Our target is the mouse UPF0728 protein C10orf53 homolog.

Target sequence: MPAQAVVTLRYGPYSAVGLSVEHRTYRLQGLQAVLAKDGHQIILEQIEDWNLVELVVNEETVFQCDIQELEFGGDGKLDPLCEEARIAVLNAF

Starting minibinder: SEIIRQRIQNYFDATKDIPVDTPEEQREAAIVTADSVTTQLKKYSKEEREEFERLFLELLEEAPMSERLKEINLMAFRFMVKLFQ

The predicted pose of the binder on its target:
Amino acid sequence: MPAQAVVTLRYGPYSAVGLSVEHRTYRLQGLQAVLAKDGHQIILEQIEDWNLVELVVNEETVFQCDIQELEFGGDGKLDPLCEEARIAVLNAF
Amino acid sequence: SEIIRQRIQNYFDATKDIPVDTPEEQREAAIVTADSVTTQLKKYSKEEREEFERLFLELLEEAPMSERLKEINLMAFRFMVKLFQ
């Protein structure tokens, strides 16, 4: 059985269409879905680094990406970054 | 195509419960729509953009969201499609 981990999802603010900067989570739903499907517990942590998304397992960053490259919503199946992230978490064990 | 339809459906599913009671909430909803629309338009060829635009409007009409949120989506969508060109 694959190990279940506590995965801290750190996410920074990003600008949408040049108008506003906020810690929106709409682009994180696919990432959360793929990790939850593998049985991981997800803890969201707001950070202040612009555009940054990081996955931390056992105090080690195992994956990072630009939030603007993640797709909106869904279960992550259409987003290759979500699959890449899922594998990175599995390889952390 | 089926991928374009699924991405639009994923967006609506993710955003259907956005509150729109205050002007600040309405502005945020419009920004979220603009963000999604421009992100998807950047992925597509000219022919795919035309299909995206048609499907977005079709699926918006049937989306399970408040009429006010649909109005905001429609307004932001039309604005961003025009600016993207």
């Amino acid at each position: 059985m694959p190990a279940q981990a506590v995965v801290t999802l750190r996410y920074g603010p990003y600008s949408a269409v040049g108008l506003s900067v906020e810690h929106r989570t709409y682009r994180l739903q696919g990432l959360q879905a793929v990790l939850a499907k593998d049985g991981h517990q997800i803890i969201l942590e707001q950070i202040e680094d612009w555009n940054l998304v990081e996955l931390v397992v056992n105090e080690e960053t195992v994956f990072q990406c630009d939030i603007q490259e993640l797709e909106f919503g869904g279960d992550g199946k259409l987003d290759p970054l979500c699959e890449e992230a899922r594998i990175a978490v599995l390889n952390a064990f | 195509s089926e991928i374009i339809r699924q991405r639009i459906q994923n967006y609506f599913d993710a955003t259907k419960d956005i509150p729109v009671d205050t002007p600040e909430e309405q502005r945020e909803a419009a920004i979220v729509t603009a963000d999604s629309v421009t992100t998807q338009l950047k992925k597509y060829s000219k022919e795919e953009r035309e299909e995206f635009e048609r499907l977005f409007l079709e699926l918006l009409e049937e989306a399970p969201m408040s009429e006010r949120l649909k109005e905001i989506n429609l307004m932001a969508f039309r604005f961003m499609v025009k600016l993207f060109q």

Every structure and every effect on binding here is computed, not measured.

## Candidate 1

We begin with two binder swaps, N10->M and D35->L. N10 rests against the target's G73 and G74. D35 hydrogen-bonds to target Y14, touches A16 and F72, and forms a salt bridge with R27.

According to the structural model, the pair sharply decreases binding. The binder can no longer be placed reliably. I suspect the loss of aspartate's polar bonds, which leucine cannot make, though either swap could be responsible. The starting design remains our template, the best so far.

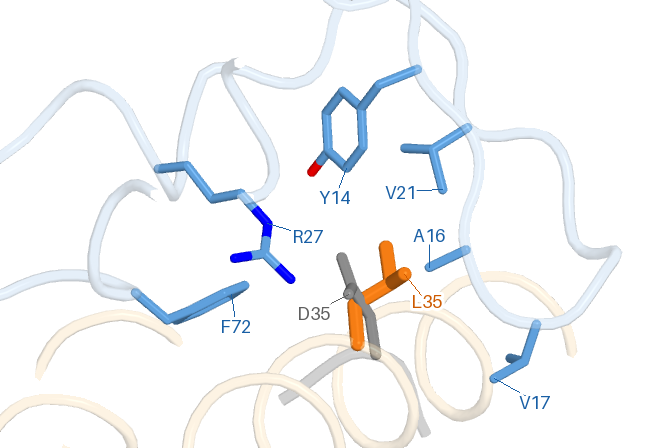
D35->L near target Y14, R27 and F72, with the old side chain gray, the new one orange and target residues blue. The close-ups each come from a single predicted structure, whose polar contacts are dashed; the text follows the consensus of the predictions, so the two can differ.

## Candidate 2

Next come A14->L, E28->D and T39->S. Binder A14 grazes target Y26, Q29 and G73, E28 pairs with target R24, and T39 hydrogen-bonds to target R27.

If I had to sum up the prediction in a word, it'd be neutral. The leucine packs against target Y26, Q29, F72 and G73, and the aspartate keeps the salt bridge, but the serine loses the hydrogen bond. Gains and losses may cancel. The template stays.

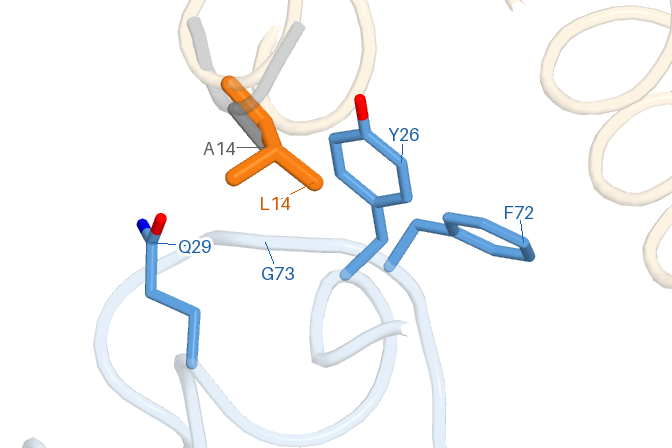
A14->L beside target Y26, Q29, F72 and G73.

## Candidate 3

Now take T15->I and K43->R. The threonine lies against target Y26, and the lysine forms a salt bridge with target E71.

When these swaps are modeled, the complex is essentially unaffected, so neither is kept. Both new residues hold the same partners, which probably explains it. The arginine adds a hydrogen bond to target E69's backbone, while binder R7 loses its bridge to target E71.

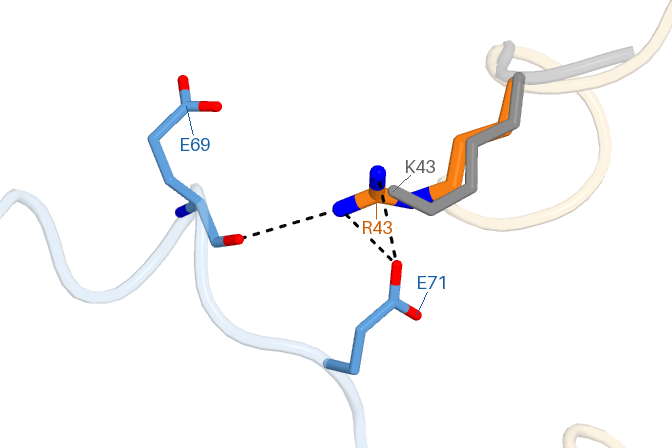
K43->R with target E69 and E71.

## Candidate 4

F12->L changes a residue in the binder's first helix that has no lasting contact with the target.

If it is tested, it is expected to come out ahead, and it becomes our template. The leucine makes no lasting contact either. Elsewhere, binder I31 shifts from target L19 to S20, and binder E28 loses its packing against target R24. These contacts don't explain the gain.

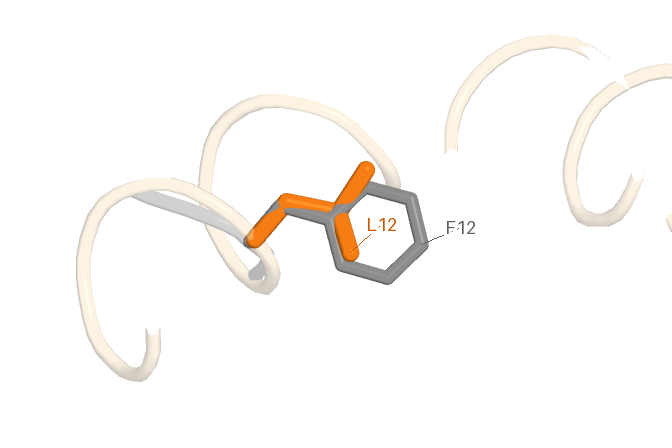
F12->L, with no target residue near enough to draw.

## Candidate 5

V32->I enlarges a valine in the binder's second helix that leans on target Y26.

A note on this prediction: with isoleucine in place, the binder plausibly binds worse, so we keep valine. The isoleucine still meets Y26 but finds no new partner. Perhaps the extra bulk fits poorly in these surroundings, though the contacts show no clear cause.

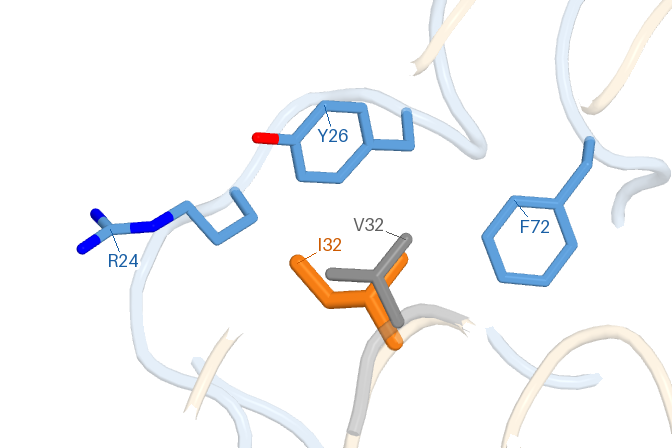
V32->I near target R24, Y26 and F72.

## Candidate 6

Here we combine I3->L, E28->D and V32->H. The old residues, respectively, brush target L78, pair with R24 and rest on Y26.

Predicted affinity after these swaps: greatly reduced. The leucine settles against L78, the aspartate retains the bridge, and the histidine touches R24 and Y26. However, binder D35 loses its hydrogen bond to target Y14. A polar ring at position 32 may disturb that neighborhood, but we can't separate the swaps. None is kept.

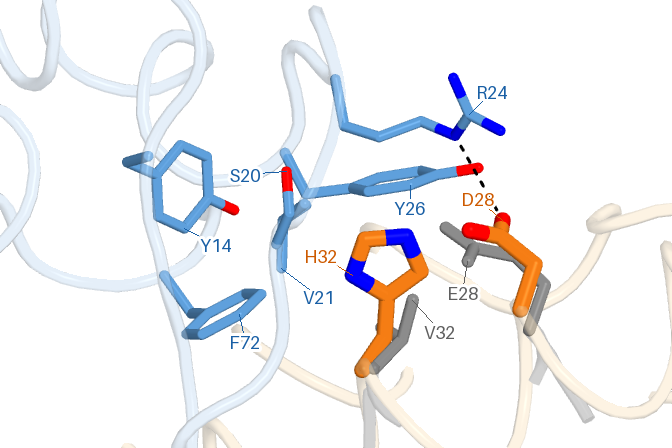
V32->H and E28->D among target Y14, V21, R24 and Y26.

## Candidate 7

Consider Q6->M, N10->H and S36->F. In the template, these positions touch target L78, G74 and F72, respectively.

According to the structural model, the trio increases binding, and all three carry forward. The methionine stays on L78, the histidine spans target G73, G74 and L78, and the phenylalanine meets F72. Replacing a small hydroxyl with an aromatic ring plausibly covers F72 better, though no single swap can claim the credit.

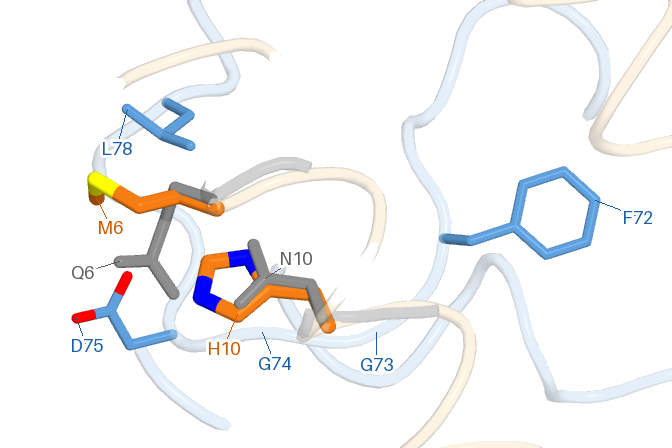
N10->H and Q6->M near target G73, G74 and L78.

## Candidate 8

We turn to T33->V and K43->H. The threonine has no regular target partner, while the lysine bridges to target E71.

In a word, the predicted result is worse. Neither new residue holds on to the target. Histidine is shorter than lysine and mostly uncharged, so the lost salt bridge is a likely cause, even though binder R7 picks up target E71. We keep the template.

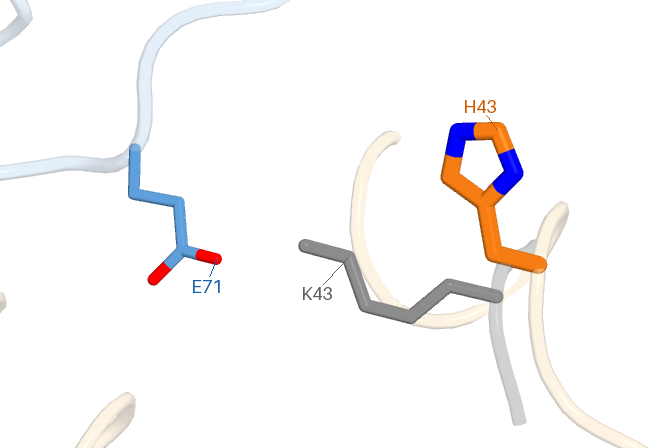
K43->H beside target E71.

## Candidate 9

H10->N restores the original residue where histidine touches target G73, G74 and L78.

When this reversal is modeled, the complex is about as stable as before. The asparagine keeps only G74, while binder R7 regains its bridge to target E71. Candidate 7's gain therefore probably owes more to binder M6 or F36. The template retains H10.

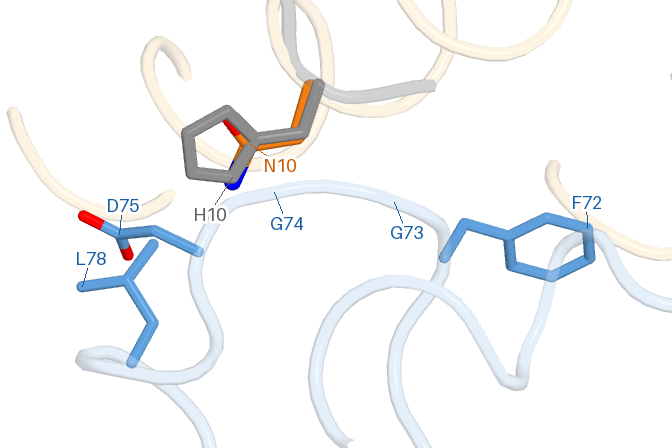
H10->N near target G73, G74 and L78.

## Candidate 10

Now I18->M, in a binder loop, accompanies another look at V32->I. Both old residues contact target Y26.

If this pair is tested, the model says it should finish ahead of the template, so we adopt both. Each still touches Y26, and the isoleucine now also reaches target V21. Binder Q40 gains a hydrogen bond to target E71.

Remember that V32->I alone loses in candidate 5. Its value may depend on its company, such as binder M18 or F36, or the methionine may supply the gain itself.

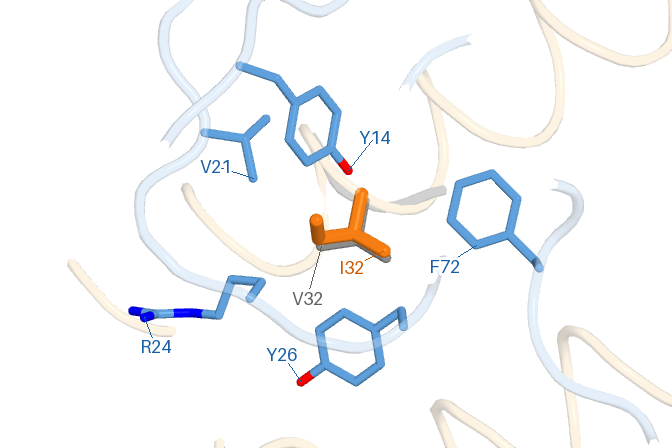
V32->I among target Y14, V21, R24, Y26 and F72.

## Candidate 11

Y11->L replaces a binder tyrosine that sits against target F72.

Note the prediction here: with leucine in place, the binder plausibly binds far worse. The leucine still touches F72, but binder I31 and A34 lose their grip on target L19 and V17. The larger, flat ring may help seat the whole binder. Tyrosine stays.

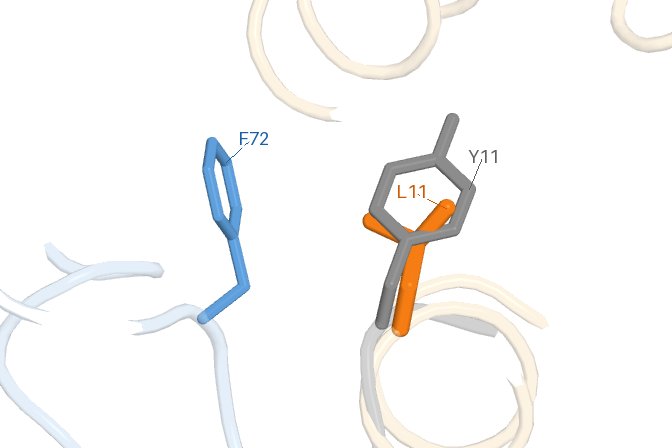
Y11->L beside target F72.

## Candidate 12

I32->T puts a smaller, polar residue where isoleucine contacts target V21 and Y26.

Computed affinity after the swap: reduced. The threonine keeps Y26 and hydrogen-bonds to target R24, but it gives up V21, and binder E28 loses its salt bridge to R24. The new bond apparently doesn't repay those losses, so we retain isoleucine.

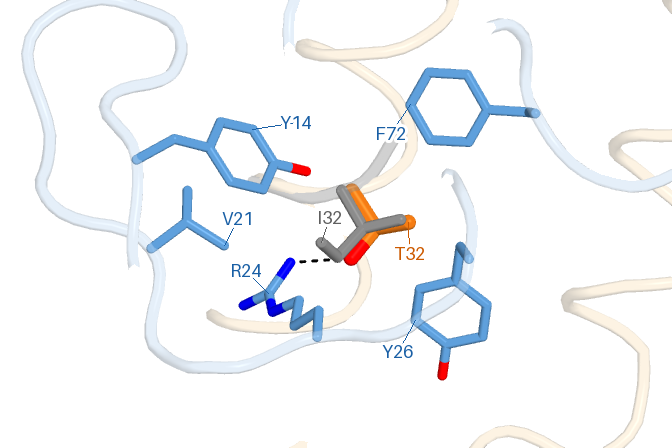
I32->T near target V21, R24 and Y26.

## Candidate 13

This candidate joins H10->N, Y11->F and E71->R. The histidine lies on target G73 and G74, and the tyrosine on target F72. This E71 is the binder's own, in its fourth helix, without a stable target contact.

According to the structural model, binding is largely unaffected, and the template stands. Positions 10 and 11 keep their partners, and the arginine finds none. Set beside the leucine result, this suggests that position 11 needs its ring more than its hydroxyl.

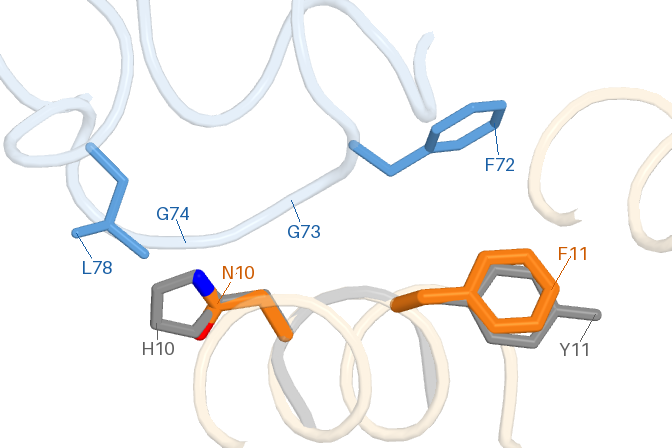
H10->N and Y11->F with target F72, G73, G74 and L78.

## Candidate 14

Take M6->E and K82->R. The methionine rests on target L78, while the lysine has no persistent target contact.

My word for this prediction is neutral, and neither swap is kept. The arginine gains no partner, and the glutamate still packs against L78, presumably through its carbon chain. That tolerance points toward binder F36 as the source of candidate 7's gain, although it is never tested alone.

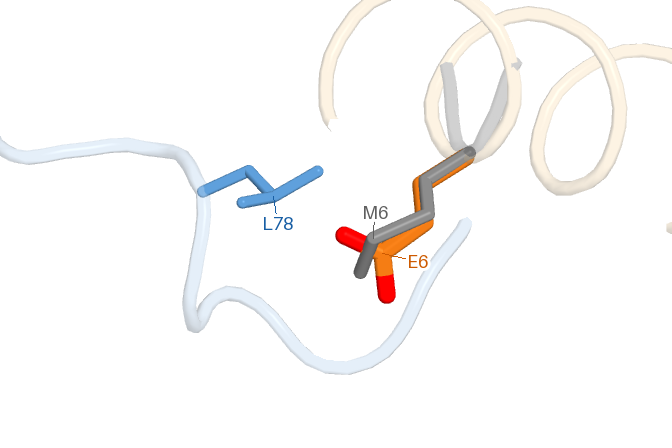
M6->E beside target L78.

## What the target wants

The best design carries Q6->M, N10->H, F12->L, I18->M, V32->I and S36->F. It is predicted to bind far better than the start, with a confidently modeled interface.

Final sequence: SEIIRMRIQHYLDATKDMPVDTPEEQREAAIITADFVTTQLKKYSKEEREEFERLFLELLEEAPMSERLKEINLMAFRFMVKLFQ

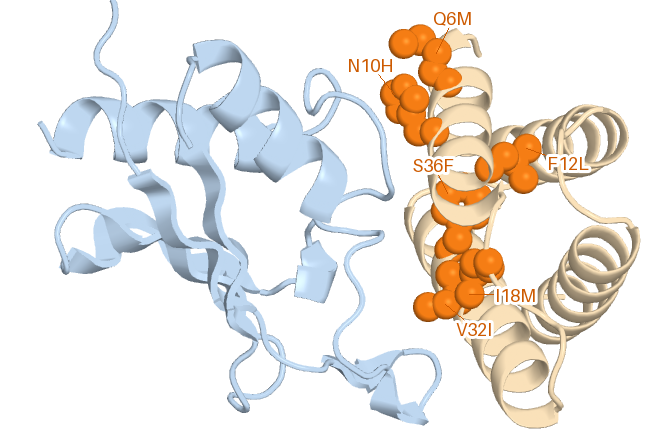
The final complex, with the target pale blue, the binder pale orange and side chains changed from the start as orange spheres.

The predictions favor aromatic rings at binder positions 11 and, probably, 36 against target F72. They favor methionine at 18 together with isoleucine at 32, covering target Y26 and V21. Leucine at 12 helps without steadily touching the target.

Around that nonpolar center, the favored design keeps polar partners: binder D35 for target Y14 and R27, T39 for target R27, an acid at 28 for target R24, and a long, positive side chain at 43 for target E71. Binder positions 6 and 10 appear more forgiving.

The model argues against leucine at 11 and polar residues at 32. Less directly, since those swaps never come alone, it also argues against removing the charge at 35 or 43.